The binder covered a mixed surface on an ArsR family transcriptional regulator from an unclassified Boseongicola. At one side lay a charged loop, in the middle were short strands and a helix bearing arginines and isoleucines, and at the other side was a hydrophobic turn with two prolines and a phenylalanine. A small binder met this surface with its β-sheet.

Target sequence: MSSIKQLQRADARLVILRVLSQDRGYSANHRILRISIDQLAAITLNDDQVKEHLSWLEDRGAVTTDSVPPFTLAKLTDYGLSLAEGHATLDGVSRPRPDQL

Starting binder: MNERLLEIGKRILEIYGKKIYVEDDDDYLVVSVFIEVDGEDIVIHLAYDKKKDKPMAFVQYYGQHIINLSEEEIKLGEKNAEEFVKMLIKKALQ

Co-folded model of the target and the binder:
Amino acid sequence: MSSIKQLQRADARLVILRVLSQDRGYSANHRILRISIDQLAAITLNDDQVKEHLSWLEDRGAVTTDSVPPFTLAKLTDYGLSLAEGHATLDGVSRPRPDQL
Amino acid sequence: MNERLLEIGKRILEIYGKKIYVEDDDDYLVVSVFIEVDGEDIVIHLAYDKKKDKPMAFVQYYGQHIINLSEEEIKLGEKNAEEFVKMLIKKALQ
Repeated sequence: MSSIKQLQRADARLVILRVLSQDRGYSANHRILRISIDQLAAITLNDDQVKEHLSWLEDRGAVTTDSVPPFTLAKLTDYGLSLAEGHATLDGVSRPRPDQL
Repeated sequence: MNERLLEIGKRILEIYGKKIYVEDDDDYLVVSVFIEVDGEDIVIHLAYDKKKDKPMAFVQYYGQHIINLSEEEIKLGEKNAEEFVKMLIKKALQ
């Protein structure tokens, strides 16, 4: 049985991918993503926790990141877009509901 | 520098809404203003690198855009926040 914390992490990662996919430049910084996770999923994370999610997604090819202090910038890959749209799946990332598409 | 960027951010918020966030630590000040301009959602971060004495704007509009701010541009923001926002948007689209 998945823990509530595992579900919260998977939901946060989906929010990251969805926010990036809805930006016409397919990119955002980690503080915008932190605010979005809180607003859309009611999950409160600090900056380090958001950066850990970005690293996790980057390791799996869903985003790329770049450090431009004080920000970590994230850009969506083609694979990350397919996850955000529900055309692909990845363990550790929630699937978008039809009404989120 | 902190006070100048905070005041510019507050004036931007007064003109365009919607929300402002301020994060201030030993290394950086970041004033983040979430606004709407002509039906478009835009985020402007006024960032100050305290160690390098370097102000910057990070603009979320069709991706993330990084703009180094000159003293003349900061003075524009202090005098006319609306024209400052227009300048940032123009630079972001270049």

All structures, and every gain or loss described here, were estimated by computation rather than measured. Each variant carried two replacements in the binder and was compared with the reference, the best design up to that point. Unless it displaced the reference, both replacements were discarded.

## Variant 1: F58V and I66A

Binder Phe58, on strand 4, packed against target Val68, Pro70 and Phe71, while Ile66, on strand 5, touched Val68. With F58V and I66A, computed binding went down sharply. Val58 reached only Phe71, and Ala66 scarcely met Val68. Uncovering that hydrophobic valine from both sides may have contributed.

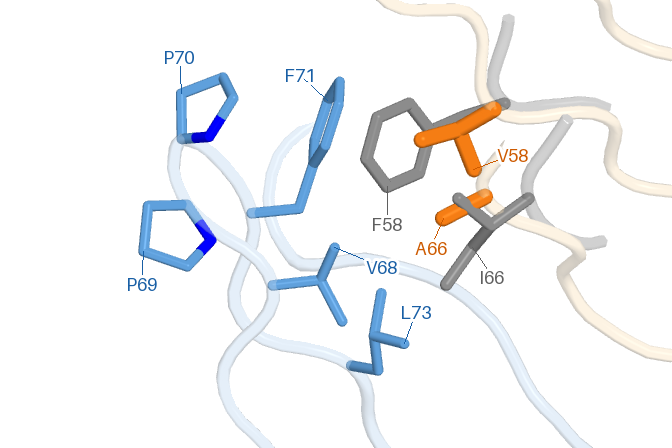
F58V and I66A beside target Val68, Pro70 and Phe71, with old side chains in gray, new ones in orange and target residues in blue. Dashes in these pictures mark polar contacts in a single prediction; a bond that most other predictions lack is treated as absent in the text.

## Variant 2: M56D and F58L

M56D changed a strand 4 methionine that grazed target Pro69, and F58L changed its neighbour on the hydrophobic turn. The variant was inferior by the score. Leu58 packed against target Asn29 and Phe71, whereas Asp56 found no lasting partner. A carboxylate near a nonpolar patch was a plausible liability.

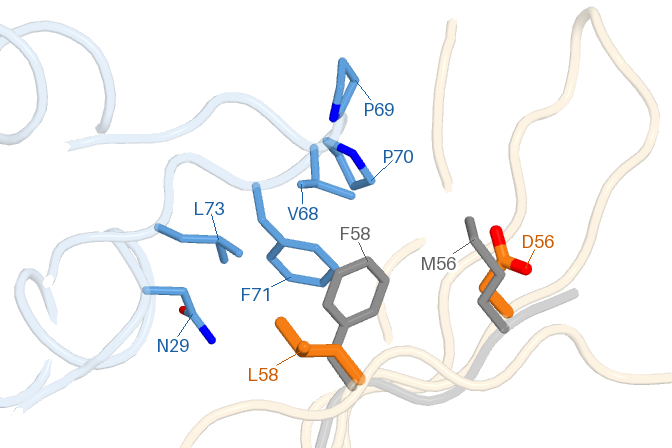
M56D and F58L near target Asn29, Pro69 and Phe71.

## Variant 3: Y21F and E23L

On binder strand 1, Tyr21 rested on target Ile35, and Glu23 formed salt bridges with Arg31 and Arg34, despite the nearby like charge of Asp47. Combining Y21F with E23L was expected to reduce affinity. Phe21 lost steady contact, and Leu23 kept only the packing against Arg31. The missing salt bridges offered the simplest explanation.

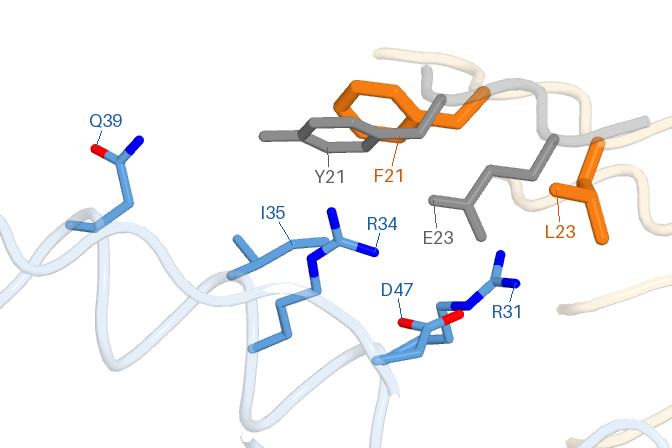
Y21F and E23L facing target Arg31, Arg34 and Ile35.

## Variant 4: F58Q and Q64F

F58Q accompanied Q64F, which replaced a strand 5 glutamine that hydrogen-bonded to target Ser27 and Asn29 and packed on Leu73. This variant was far less likely to bind, by the model. Gln58 gained a hydrogen bond to Asn29, but Phe64 merely packed on Ser27 and Leu73. The new bond probably could not offset those lost along the target strand.

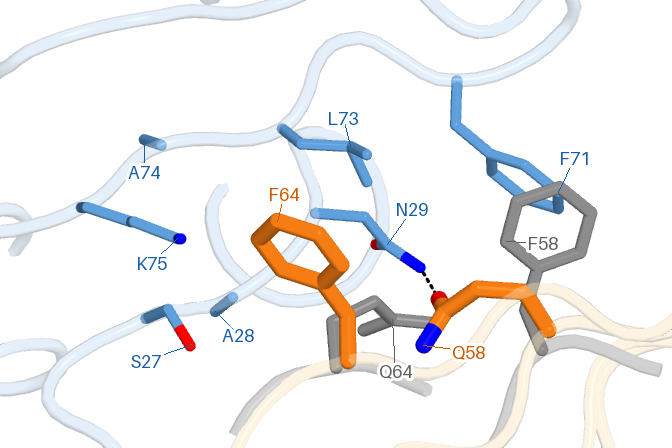
F58Q and Q64F with target Ser27, Asn29, Phe71 and Leu73.

## Variant 5: E23R and M56F

E23R reversed the charge facing target Arg31 and Arg34, and M56F placed a ring where methionine had brushed Pro69. The pair underperformed badly in silico. No reliable binding arrangement emerged, so new contacts could not be assigned. Repulsion between the added arginine and those of the target was a likely factor.

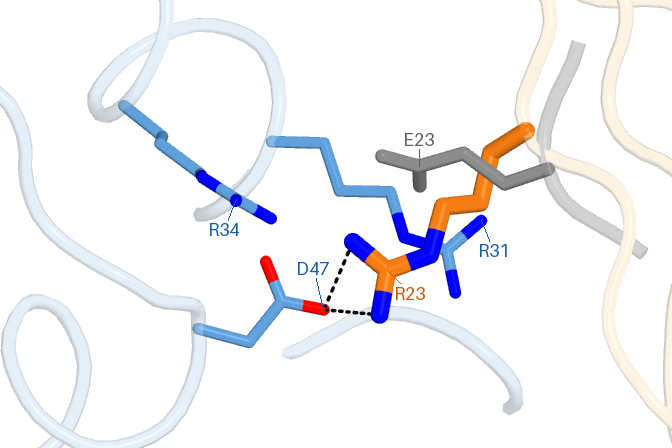
E23R near target Arg31, Arg34 and Asp47.

## Variant 6: A47G and F58I

Binder Ala47, on strand 3, packed against target Pro70, as did Phe58. After A47G and F58I, computed binding fell. Gly47 hardly touched the turn, Ile58 met only Phe71, and binder Gln60 lost its hydrogen bond to target Asp23. Glycine removed a packing methyl group and may also have loosened the sheet.

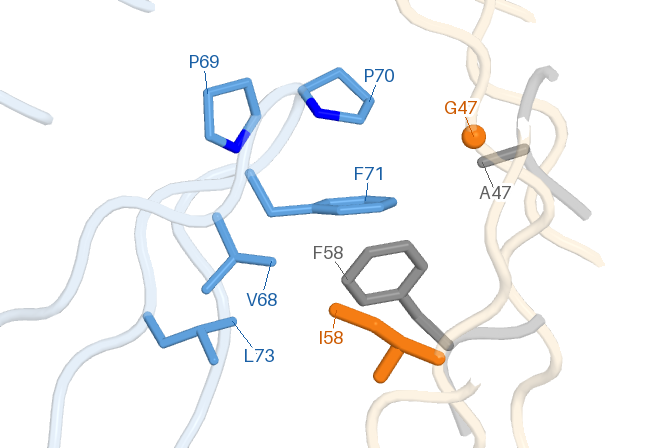
A47G and F58I opposite target Pro70 and Phe71.

## Variant 7: Y28L and Y62D

Binder Tyr28, on strand 2, covered target Pro69 and Pro70, while Tyr62, in a loop, packed against and hydrogen-bonded to Arg24. Y28L with Y62D proved markedly inferior by the score. Asp62 touched Arg24 without forming a salt bridge. Leu28 reached only Pro70, from which binder Val30 and Ala47 separated. Aromatic rings stack well on prolines, so losing that cover probably mattered.

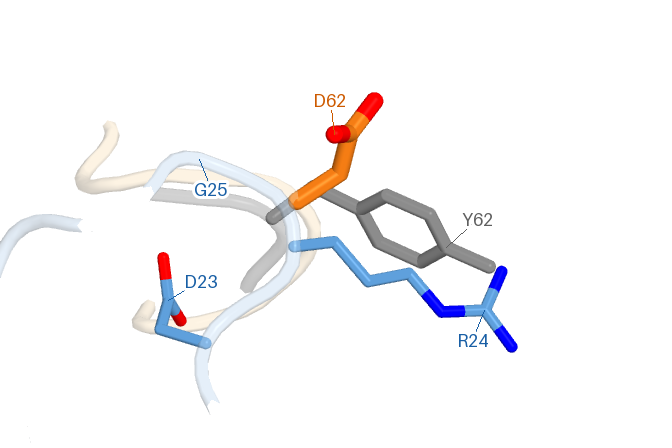
Y62D beside target Asp23, Arg24 and Gly25.

## Variant 8: F58D and I66Y

F58D and I66Y altered the two binder side chains that packed on target Val68. Together they were expected to reduce affinity greatly. Tyr66 still touched Val68, and Asp58 hydrogen-bonded to Asn29 while lying against Phe71. The cost of stripping water from a charge beside that ring may have outweighed the bond.

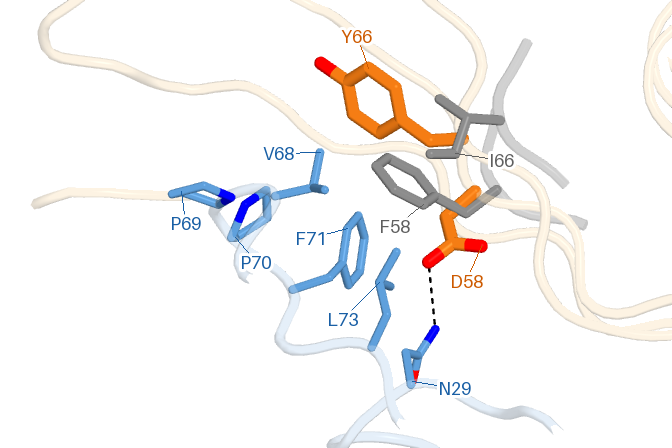
F58D and I66Y near target Asn29, Val68 and Phe71.

## Variant 9: A47M and I66L

A47M lengthened the side chain against target Pro70, and I66L reshaped the one against Val68. The model rated binding much less likely. Met47 touched Pro70 and Phe71, but binder Val30 and Phe58 both left Pro70, and Leu66 had no steady contact. Methionine may have crowded its neighbours away from the turn.

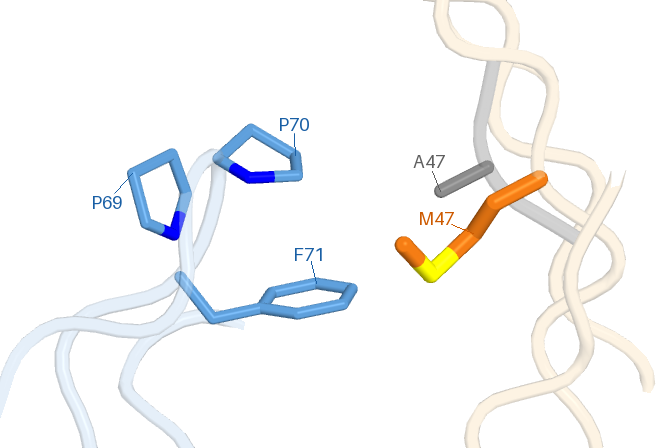
A47M against target Pro69, Pro70 and Phe71.

## Variant 10: F58L and Y62S

F58L again replaced the ring on the hydrophobic turn, now with Y62S, which removed the tyrosine bonded to target Arg24. This variant outperformed the starting design in silico and became the reference. Leu58 packed on Asn29 and Phe71, while Ser62 only skimmed the charged loop. Binder Ala47 gained contact with Phe71, and Gln64 bonded to the backbone of target Ala28. Variant 2 had shown these same gains, so they did not explain the result alone; the different partner replacement presumably mattered.

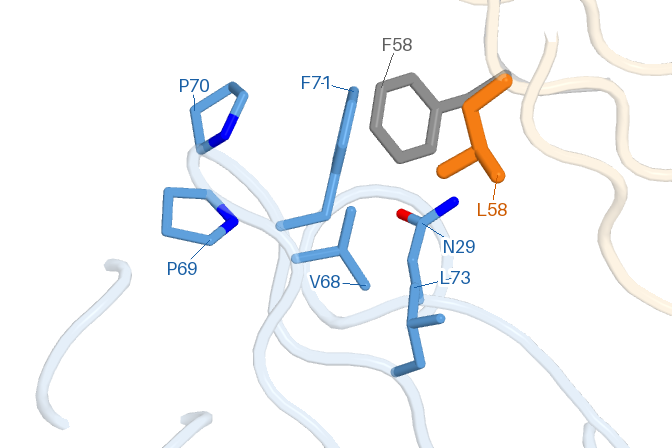
F58L among target Asn29, Val68, Pro70 and Phe71.

## Variant 11: E40D and A47E

In the new reference, binder Glu40 on strand 3 formed a salt bridge with target Arg24, and Ala47 touched Pro70 and Phe71. E40D and A47E sent computed binding steeply down. Asp40 preserved the bridge, whereas Glu47 kept only Pro70. A larger, charged group against the nonpolar turn was the likelier cause.

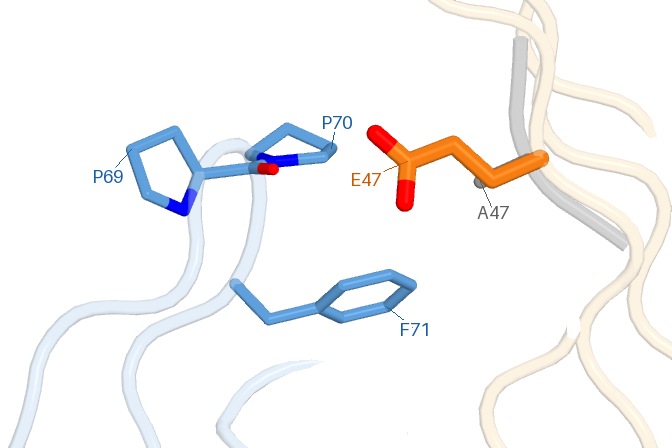
A47E facing target Pro69, Pro70 and Phe71.

## Variant 12: Q60I and S62A

Binder Gln60, on strand 4, hydrogen-bonded to target Asp23 and the Ser27 backbone and packed on Ile32; Ser62 grazed the charged loop. Q60I with S62A was inferior by the score. Ile60 retained only the packing, Ala62 made no lasting contact, and binder Gly63 lost its backbone bond to Asp23. This polar region apparently needed hydrogen-bonding partners.

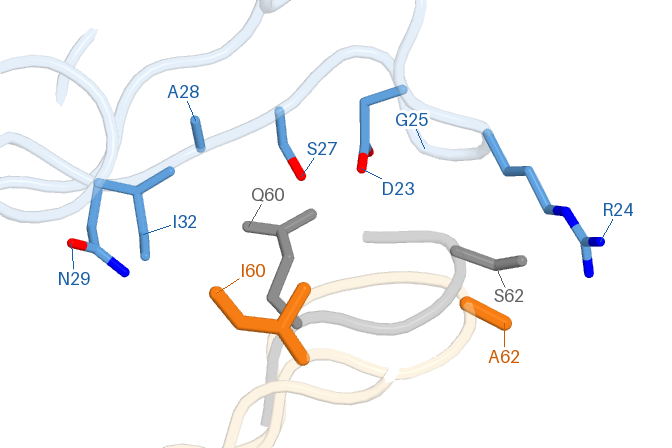
Q60I and S62A with target Asp23, Arg24, Ser27 and Ile32.

## Variant 13: Y28L and H45N

Y28L, at the target's two prolines, was paired with H45N on strand 3, where histidine hydrogen-bonded to target Asn29 and packed on Ile32 and Phe71. A large reduction in affinity was expected. Leu28 again missed Pro69, and Asn45 made only marginal contact with the histidine's three partners. Asparagine was probably too short, although Y28L had already featured in one large decline.

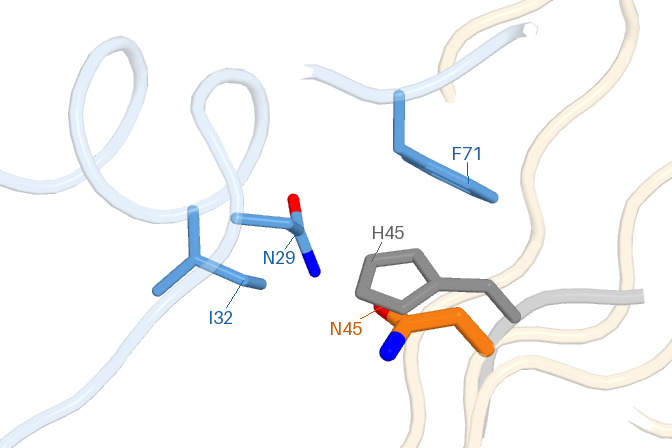
H45N opposite target Asn29, Ile32 and Phe71.

## Variant 14: K19E and L58F

K19E changed a strand 1 lysine with no steady target contact, and L58F restored phenylalanine where leucine touched target Asn29 and Phe71. The variant underperformed in silico. Phe58 regained Val68 and Pro70, but binder Ala47 left Phe71 and Gln64 lost its bonds to the target backbone at Ala28 and Asn29. Glu19 likewise had no steady partner, which pointed to the ring disturbing its neighbours, though an effect of the charge reversal remained possible.

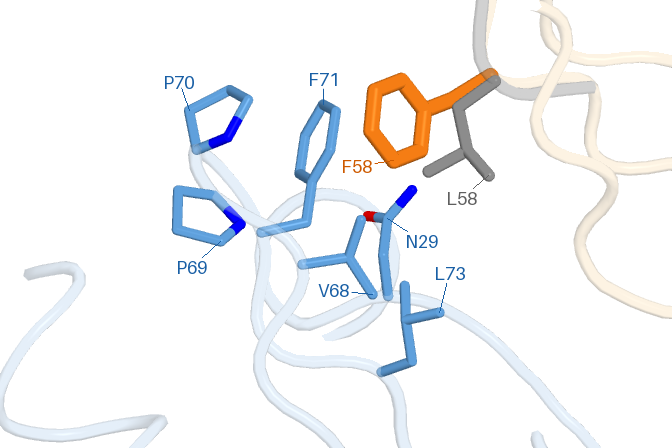
L58F near target Asn29, Val68, Pro70 and Phe71.

## Variant 15: H45Q and L58A

Binder His45 and Leu58, on adjacent strands, both contacted target Asn29 and Phe71. With H45Q and L58A, computed binding went up, and this variant became the reference. Gln45 kept the hydrogen bond to Asn29 and the packing on Ile32 and Phe71, while Ala58 still touched Phe71. Binder Met56 now reached Pro70, and Glu23 packed on Arg31 again. Glutamine's reach and alanine's small size may have let the sheet settle differently, but neither replacement was tested alone.

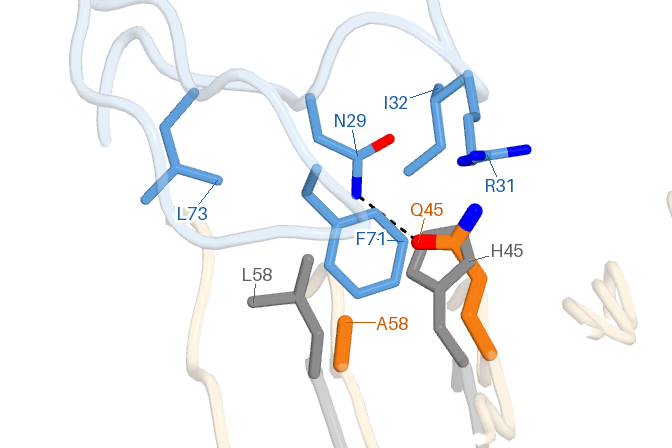
H45Q and L58A with target Asn29, Ile32 and Phe71.

## Variant 16: E23P and Y28F

E23P replaced the glutamate paired with target Arg31 and Arg34, and Y28F removed the hydroxyl from the ring over Pro69 and Pro70. By the model, this variant was less likely to bind. Pro23 barely reached Arg31, Phe28 held only Pro70, and binder Val30 and Ala47 lost that proline. The broken salt bridges probably contributed, and proline may have distorted strand 1.

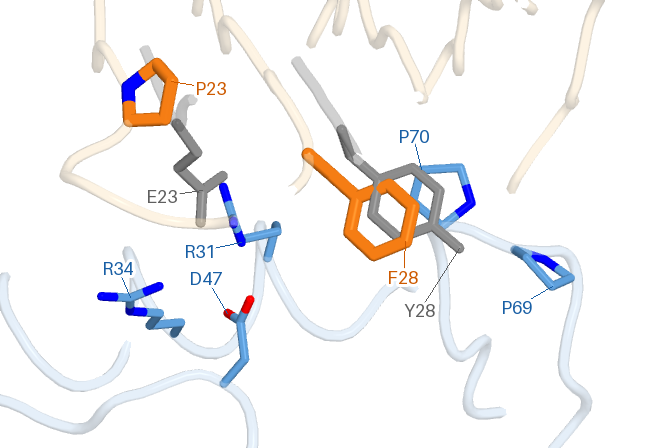
E23P and Y28F facing target Arg31, Arg34, Pro69 and Pro70.

## The resulting design

Variant 15 was the best design overall. It differed from the start by H45Q, F58A and Y62S, and its interface was predicted with confidence.

Final binder: MNERLLEIGKRILEIYGKKIYVEDDDDYLVVSVFIEVDGEDIVIQLAYDKKKDKPMAAVQYSGQHIINLSEEEIKLGEKNAEEFVKMLIKKALQ

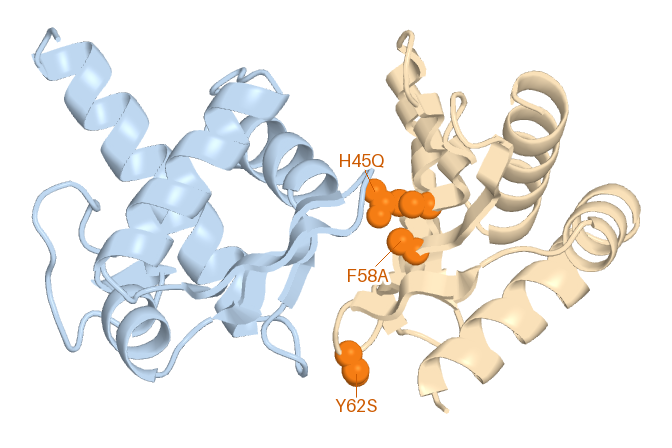
The final complex, with the target in pale blue, the binder in pale orange and side chains that differ from the start as orange spheres.

## What the predictions favored

Because replacements came in pairs, the preferences at individual positions remained inferences. Against the target's hydrophobic turn, from Val68 to Phe71, the predictions favored binder Tyr28 over the prolines, a small Ala47, and nonpolar Val30, Met56 and Ile66. Position 58 did not need an aromatic ring: leucine and then alanine were carried forward, whereas variants with valine, isoleucine, glutamine or aspartate there all scored lower.

At the centre, the predictions favored glutamines at binder positions 45, 60 and 64, long enough to hydrogen-bond to target Asp23, Ser27 and Asn29 while packing against nearby side chains. Along the helix, binder Tyr21, Phe34 and Val43 covered target Ile32 and Ile35. The target's arginines were best met with acids, binder Glu23 for Arg31 and Arg34 and Glu40 for Arg24, while a small serine sufficed at position 62.

The predictions disfavored placing charges against the hydrophobic turn, enlarging or removing the side chain of binder Ala47, exchanging Gln60 or Gln64 for hydrophobic residues, and giving up Glu23, Tyr28 or Ile66.